Mutating a nanobody against a Citrus kinase domain protein

The target is a serine-threonine/tyrosine-protein kinase catalytic domain-containing protein from Citrus: MTGDVYSFGILLLEMFTRRRPTDNMFNDGLTLHGYAKMALPQKVMEIVDPSLLLDHENERIRIEECLVAVVRTGVFCSMESPSERIQMTDVVAKLCAAREIFTGRSI

The starting binder is a nanobody, numbered sequentially along its chain: EVQLVESGGGVVQPGGSLRLSCAASGSISGFRNMAWYRQAPGKQRELVALIFRSGSTYSADSVKGRFTISRVNAKDTVYLQMNSLRPEDTALYYCYMDIYYGRRTEDYWGQGTLVTVSS

The predicted pose of the binder on its target:
Amino acid sequence: MTGDVYSFGILLLEMFTRRRPTDNMFNDGLTLHGYAKMALPQKVMEIVDPSLLLDHENERIRIEECLVAVVRTGVFCSMESPSERIQMTDVVAKLCAAREIFTGRSI
Amino acid sequence: EVQLVESGGGVVQPGGSLRLSCAASGSISGFRNMAWYRQAPGKQRELVALIFRSGSTYSADSVKGRFTISRVNAKDTVYLQMNSLRPEDTALYYCYMDIYYGRRTEDYWGQGTLVTVSS
């Protein structure tokens, strides 16, 4: 269901940025979705929860690629128009691919 | 505790310029972004400009080309250079900083500095 995809997308963004959609930095002029979208793809590391990056210096490139993939998935789940949202089957495929980047299995 | 102090607001005629500054008290170990927001009477607060730790910037379409956000690395200070000011830029301007301390993050807001653009 498109409503379920939207909520899941917001949850992904919330988890990985450590910002709630209701945080005081967000309003009609800037939403959590818009914040994540403006960072894609080159500025994702600027908005992610800093604690995700601690103790992972030697895996930095893989972590960055994974985080970009996760944030992009969250943005496409939470598009304002329901017809622009990706489907849940695509979400699962994209997150599995992101996990493979992080673990290094596929490449 | 971090406190943000804005300055530089005032009354200016259309087409004029102002430079806002915001200084953080205390030491900041890190930040994700610093920003300026504004709120006109009867309207919601809106993002004006944002600067990331890398130095990359974003500006709202309504101010793009006219306002420039910047910061000084040696000071915990963010600036907003406002050129070609218009009456619709009249608002209370707020400094914002998204600061982190290891695994914790906190956001801080200034009290605001008033900018009035009128002939």

All structures and changes in binding described here are computed, not measured.

Q: In round 1, is the D107S variant predicted to bind better than the starting design?

A: No, it is predicted to be worse. Asp107, in the binder's CDR3 loop, forms a salt bridge with Arg19 in a target loop. Serine is shorter and uncharged, and the variant cannot be placed reliably on the target. The charge pair probably helps anchor this design, which remains the parent, meaning the best so far.

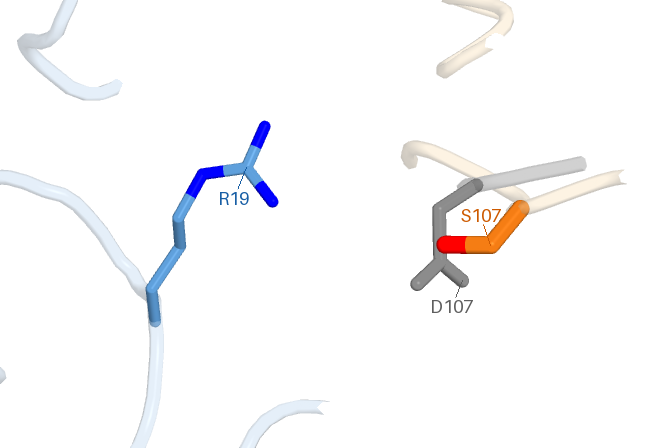
D107S beside target Arg19, with the old side chain in gray, the new one in orange and the target in blue. The close-ups each come from a single predicted structure, whose polar contacts are dashed; the discussion ignores those that don't recur across predictions.

Q: In round 2, is R32K/Y100H/G102S expected to bind worse than the parent?

A: Yes, far worse. Arg32 in CDR1 hydrogen bonds to the backbone of target Thr17, Ile47 and Val48, an arrangement that lysine's single amino group may struggle to copy. In CDR3, Tyr100 rests on target Pro50, while Gly102 makes no lasting contact. The variant has no dependable binding geometry, and no one mutation can be blamed.

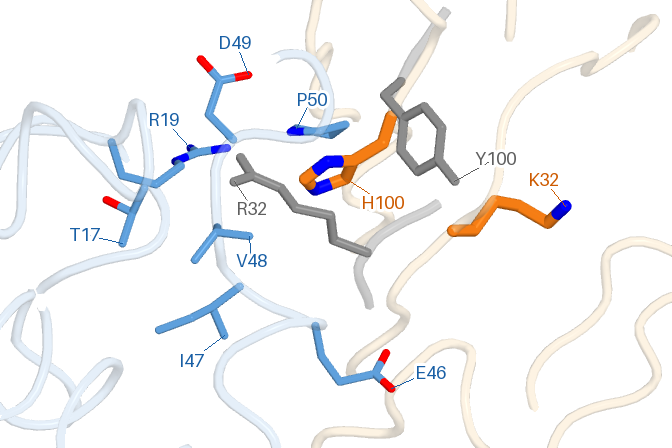
R32K/Y100H laid onto the earlier pose, near target Thr17, Ile47, Val48 and Pro50.

Q: In round 3, does N33A/D107S retain, exceed or fall short of the parent's predicted binding?

A: It falls far short. Alanine cannot make the hydrogen bond from Asn33 in CDR1 to target Tyr35, and serine again gives up the salt bridge to target Arg19. No convincing complex emerges. The drop is larger than for D107S alone, suggesting that Asn33 also contributes.

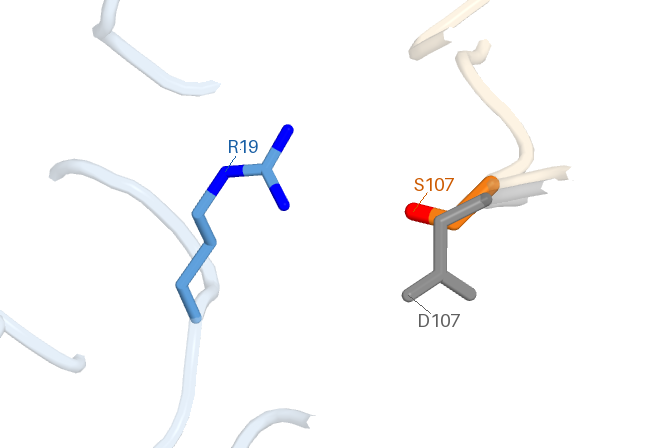
D107S next to target Arg19.

Q: In round 4, is N33I/R103W predicted to be the better binder?

A: No, it is predicted to be far worse. Besides Asn33, this replaces Arg103 in CDR3, which lies against target Ser51, pairs with Asp55 and hydrogen bonds through its own backbone to Arg18. The hydrophobic replacements seem poorly suited to these polar partners, though the variant's placement is too uncertain to tell.

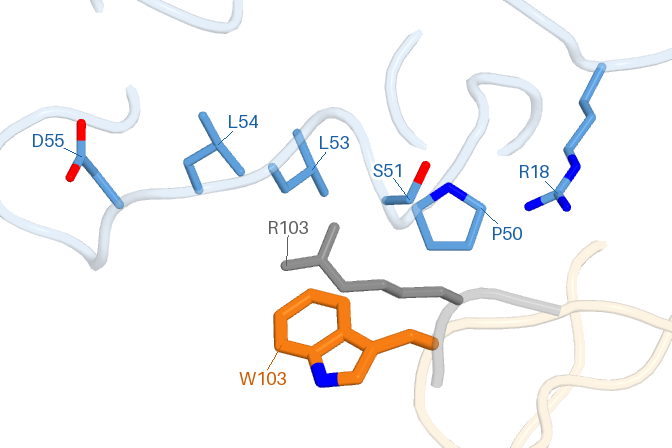
R103W among target Arg18, Ser51 and Asp55.

Q: In round 5, is F52Q/S56D/R103K expected to bind worse than the parent?

A: Yes, far worse, with no trustworthy pose. In CDR2, Phe52 lies across target Lys43, Glu46 and Ile47, and Ser56 sits against Lys43. Glutamine gives up a broad nonpolar face, while aspartate could attract Lys43 but also repel Glu46. Lysine preserves the charge at binder position 103, yet the combination still fares badly.

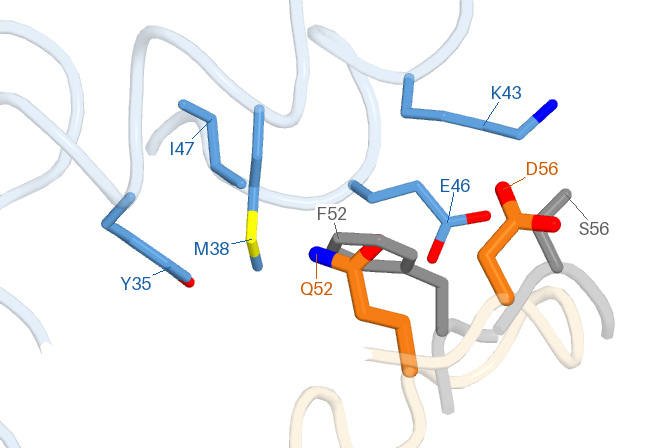
F52Q/S56D facing target Lys43, Glu46 and Ile47.

Q: In round 6, does S56A/D98T/R103H retain, exceed or fall short of the parent's predicted binding?

A: It falls far short, and where it would sit is unclear. Asp98 in CDR3 is another salt-bridge partner of target Arg19, a role neutral threonine cannot fill. Histidine is unlikely to preserve Arg103's pairing with target Asp55, and alanine removes the Ser56 hydroxyl near target Lys43. Lost charge pairs are a plausible cause.

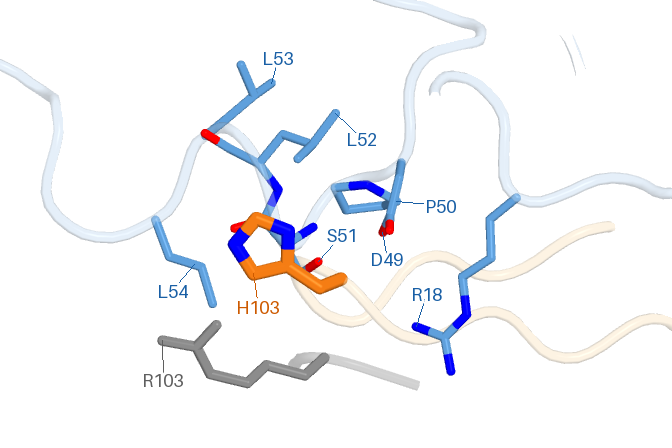
R103H laid onto the earlier pose, near target Arg18, Pro50 and Ser51.

Q: In round 7, is S56G predicted to be the better binder?

A: Yes, it is predicted to be better, and it becomes the parent. Ser56 leans on target Lys43, whereas glycine only grazes it. Reduced contact does not itself explain a gain. Glycine may relieve crowding or let CDR2 adopt a backbone shape that serine disfavors.

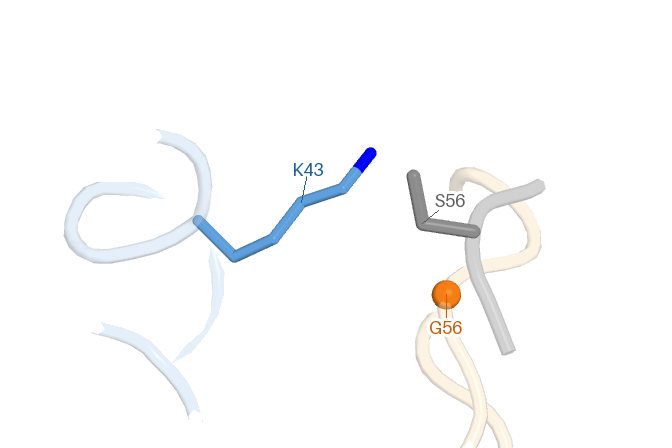
S56G beside target Lys43.

Q: In round 8, is Y100F/T105Y/D107S expected to bind worse than the parent?

A: No, it is expected to bind better, and all these CDR3 mutations carry forward. Phe100 keeps the contacts that tyrosine makes in this parent with target Arg18, Asp49 and Pro50, but loses a hydrogen bond to the Thr17 backbone. Thr105 simply touches target Arg19, while Tyr105 both lies against it and hydrogen bonds to it. Ser107 gives up the salt bridge and just brushes target Asn24. Since D107S alone was unfavorable, Tyr105 may be taking over the hold on Arg19, though its effect is not isolated.

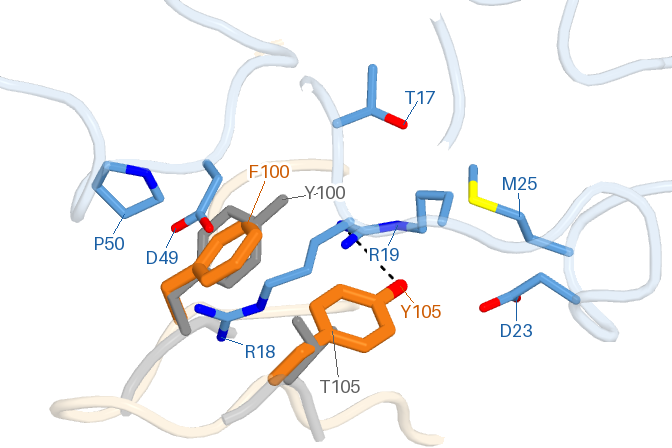
Y100F/T105Y around target Arg18, Arg19, Asp49 and Pro50.

Q: In round 9, does Y58L/F100Y/Y101E retain, exceed or fall short of the parent's predicted binding?

A: It exceeds it and becomes the parent. In CDR2, Tyr58 contacts target Met38, while Leu58 reaches both Met38 and Tyr35, a helical patch suited to a nonpolar side chain. The restored Tyr100 stays on target Pro50 and hydrogen bonds to Asp49. Neither residue at binder position 101 engages the target consistently. Elsewhere, the backbone of binder Thr57 gains a hydrogen bond to target Lys43, while binder Arg32 and Arg53 lose theirs to Glu46. The credit cannot be divided.

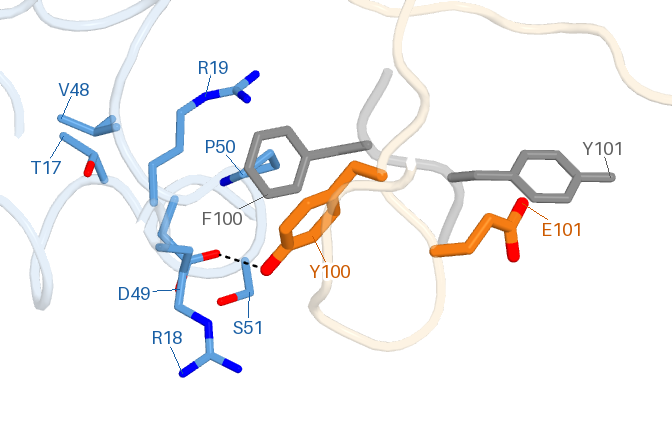
F100Y/Y101E near target Asp49 and Pro50.

Q: In round 10, is F52I/Y100I/R103S predicted to be the better binder?

A: No, it is predicted to be far worse and finds no reliable pose. Isoleucine is hydrophobic but lacks the flat ring that Phe52 lays over target Glu46 and Ile47, and it cannot make Tyr100's hydrogen bond to Asp49. Serine may be too short to reach target Ser51 as Arg103 does. Shape probably matters here as well as hydrophobicity.

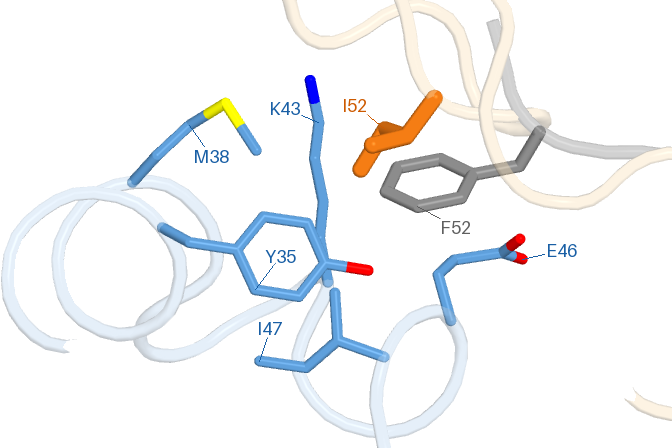
F52I opposite target Lys43, Glu46 and Ile47.

Q: In round 11, is Y105R/S107T expected to bind worse than the parent?

A: Yes, far worse. Tyr105 lies along target Arg18 and Arg19. Arg105 gains a salt bridge to target Asp23 but brings its positive charge close to Arg19, and repulsion may outweigh the gain. Thr107 makes less contact with target Asn24 than serine does, and binder Tyr100 loses its hydrogen bond to target Asp49.

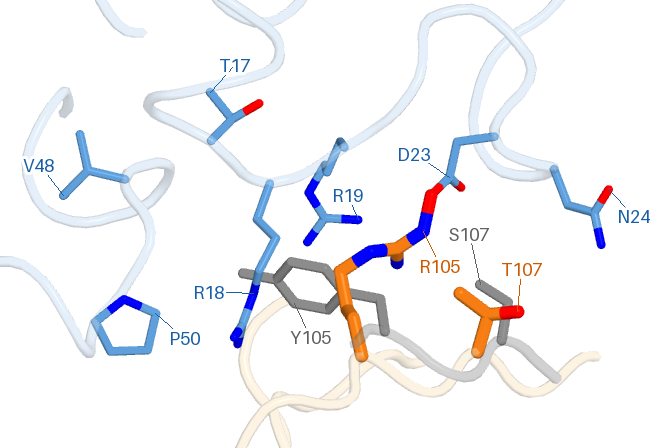
Y105R/S107T near target Arg18, Arg19, Asp23 and Asn24.

Q: In round 12, does N33G/L58W retain, exceed or fall short of the parent's predicted binding?

A: It falls far short, with no credible placement. Binder Asn33 now only skims target Arg19, Met25 and Tyr35, but glycine could loosen CDR1. Tryptophan may be too bulky for the spot Leu58 occupies against target Tyr35 and Met38. Either mutation could be responsible.

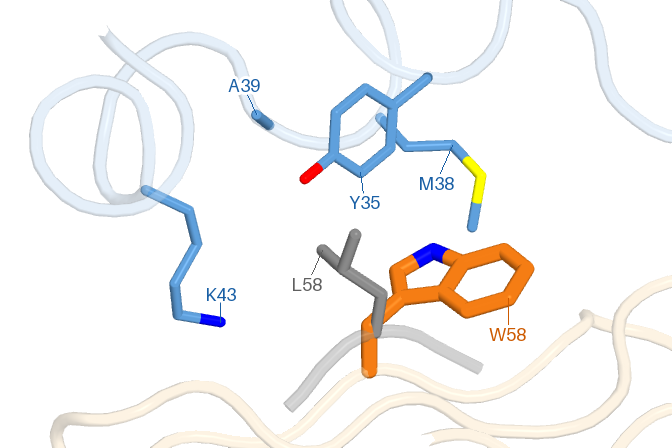
L58W laid onto the earlier pose, beside target Tyr35 and Met38.

Q: In round 13, is F31R/R53D predicted to be the better binder?

A: Yes, it is predicted to be better, and it becomes the parent. Phe31 in CDR1 has no persistent contact, whereas Arg31 lies against target Pro50 as binder Arg32 lets go of it. Position 53 in CDR2 stays out of steady contact before and after. Binder Leu47 gains target Met38, and Leu58 picks up target Lys43 as Phe52 and Thr57 lose it. These exchanges suggest a subtle reseating but do not clearly explain the gain.

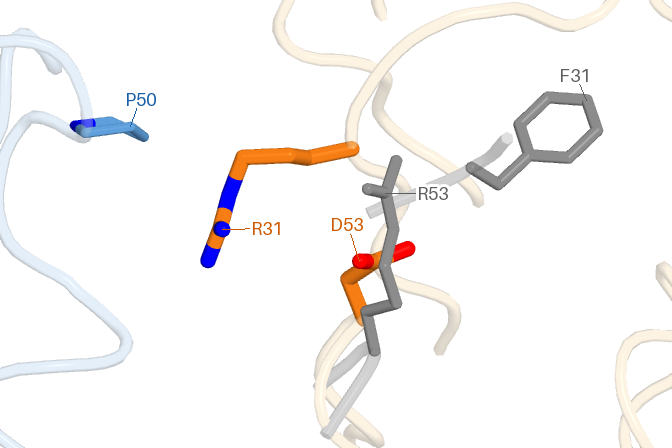
F31R/R53D with target Pro50, the old binder laid onto the new pose.

Q: In round 14, is G56F expected to bind worse than the parent?

A: Yes, far worse. Binder Gly56 makes only glancing contact with target Lys43 and Glu46, and with phenylalanine there the complex is no longer well defined. Together with round 7, this suggests that the position has little room or needs glycine's backbone freedom.

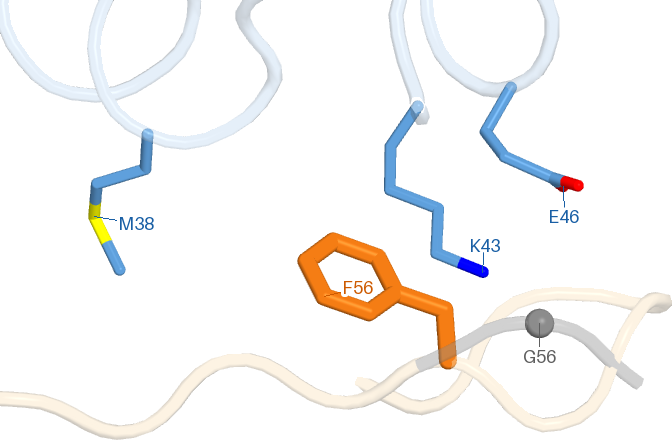
G56F near target Met38, Lys43 and Glu46.

Q: In round 15, does N33D/F52R/Y100K retain, exceed or fall short of the parent's predicted binding?

A: It falls far short. Asp33 turns a faint contact with target Arg19 into a salt bridge. Arg52 trades the ring's packing for a hydrogen bond to the target Ile47 backbone, and Lys100 leaves target Asp49 and Pro50 for Asp23 and the Arg18 backbone. Both new positive charges sit near Arg19, and binder Ser54 loses its hydrogen bond to target Glu46. The new salt bridges apparently cannot offset repulsion and lost aromatic packing.

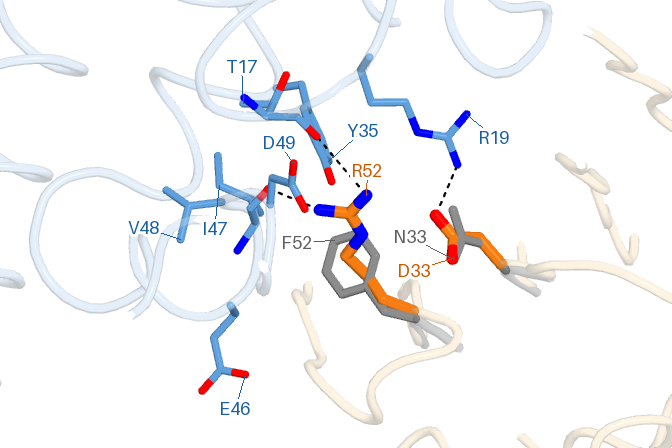
F52R/N33D near target Arg19, Glu46 and Ile47, the old binder laid onto the new pose.

Q: In round 16, is Y100N/Y105W predicted to be the better binder?

A: No, it is predicted to be worse. Trp105 rests against target Arg19 much as tyrosine does, but the shorter Asn100 keeps neither the hydrogen bond to target Asp49 nor the contact with Pro50. That makes position 100 the likelier cause, although the mutations are not separated.

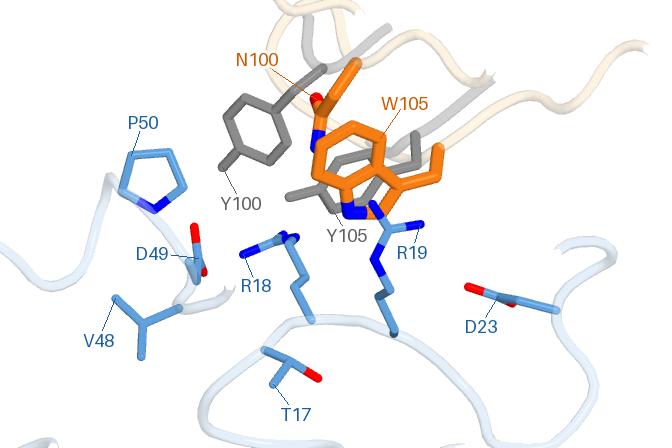
Y105W/Y100N beside target Arg19, Asp49 and Pro50.

Q: In round 17, is L50Y/Y100R/Y105L expected to bind worse than the parent?

A: Yes, it is worse, and the modelled binder shifts on the target. Leu50 in CDR2 hardly reaches the target, whereas Tyr50 hydrogen bonds to Tyr35 and contacts Met38. Arg100 abandons target Asp49 and Pro50 for the backbone of Glu46, Ile47 and Val48, close to the like charge of Arg19. Leu105 touches target Arg18 instead of Arg19, and binder Arg31 loses target Pro50. The added hydrogen bonds seem not to repay the displaced packing.

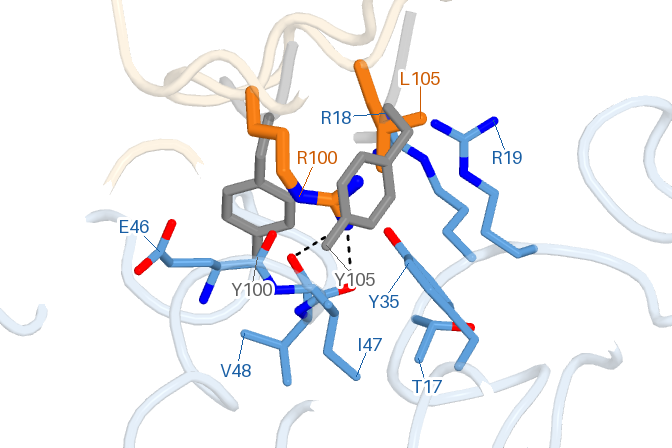
Y100R/Y105L near target Arg18, Arg19, Glu46 and Ile47, the old binder laid onto the new pose.

The best design overall comes from round 13 and carries F31R/R53D/S56G/Y58L/Y101E/T105Y/D107S. It is predicted to bind far better than the start, with moderate confidence in its interface.

Its sequence is: EVQLVESGGGVVQPGGSLRLSCAASGSISGRRNMAWYRQAPGKQRELVALIFDSGGTLSADSVKGRFTISRVNAKDTVYLQMNSLRPEDTALYYCYMDIYEGRRYESYWGQGTLVTVSS

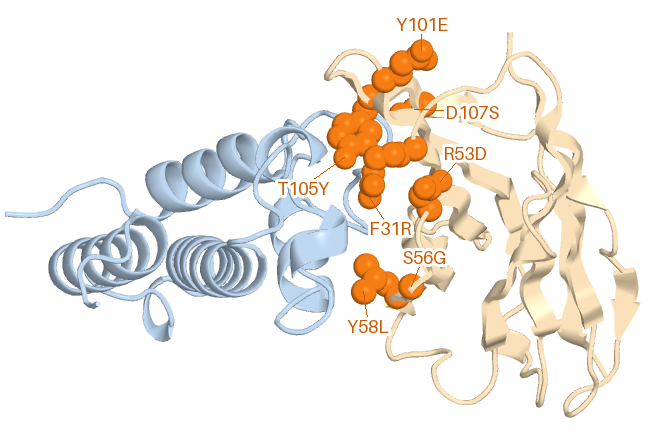
The final complex, with the target in pale blue, the binder in pale orange and side chains that differ from the start as orange spheres.

The predictions favor a binder that meets target Arg19 with an acid, Asp98, and an aromatic ring, Tyr105. Asp107 appears dispensable in that setting. Target Pro50 suits a ring at binder position 100, where tyrosine also hydrogen bonds to Asp49, with Arg31 alongside and the Arg103 backbone holding target Arg18. In CDR2, the favored pattern is Phe52 over target Glu46 and Ile47, a Ser54 hydroxyl for Glu46, glycine at 56, and a medium-sized hydrophobe, Leu58, against target Tyr35 and Met38. The binder's framework completes the modelled interface, with Tyr37 hydrogen bonding to the target Met25 backbone, Gln44 to Asp28, and Leu47 covering Leu30 and Met38.

The predictions disfavor new positive charges near target Arg19, bulk at binder position 56 and possibly 58, and loss of the rings at 52 and 100. Apart from position 56, these preferences rest mostly on combined mutations and are less certain for any single residue.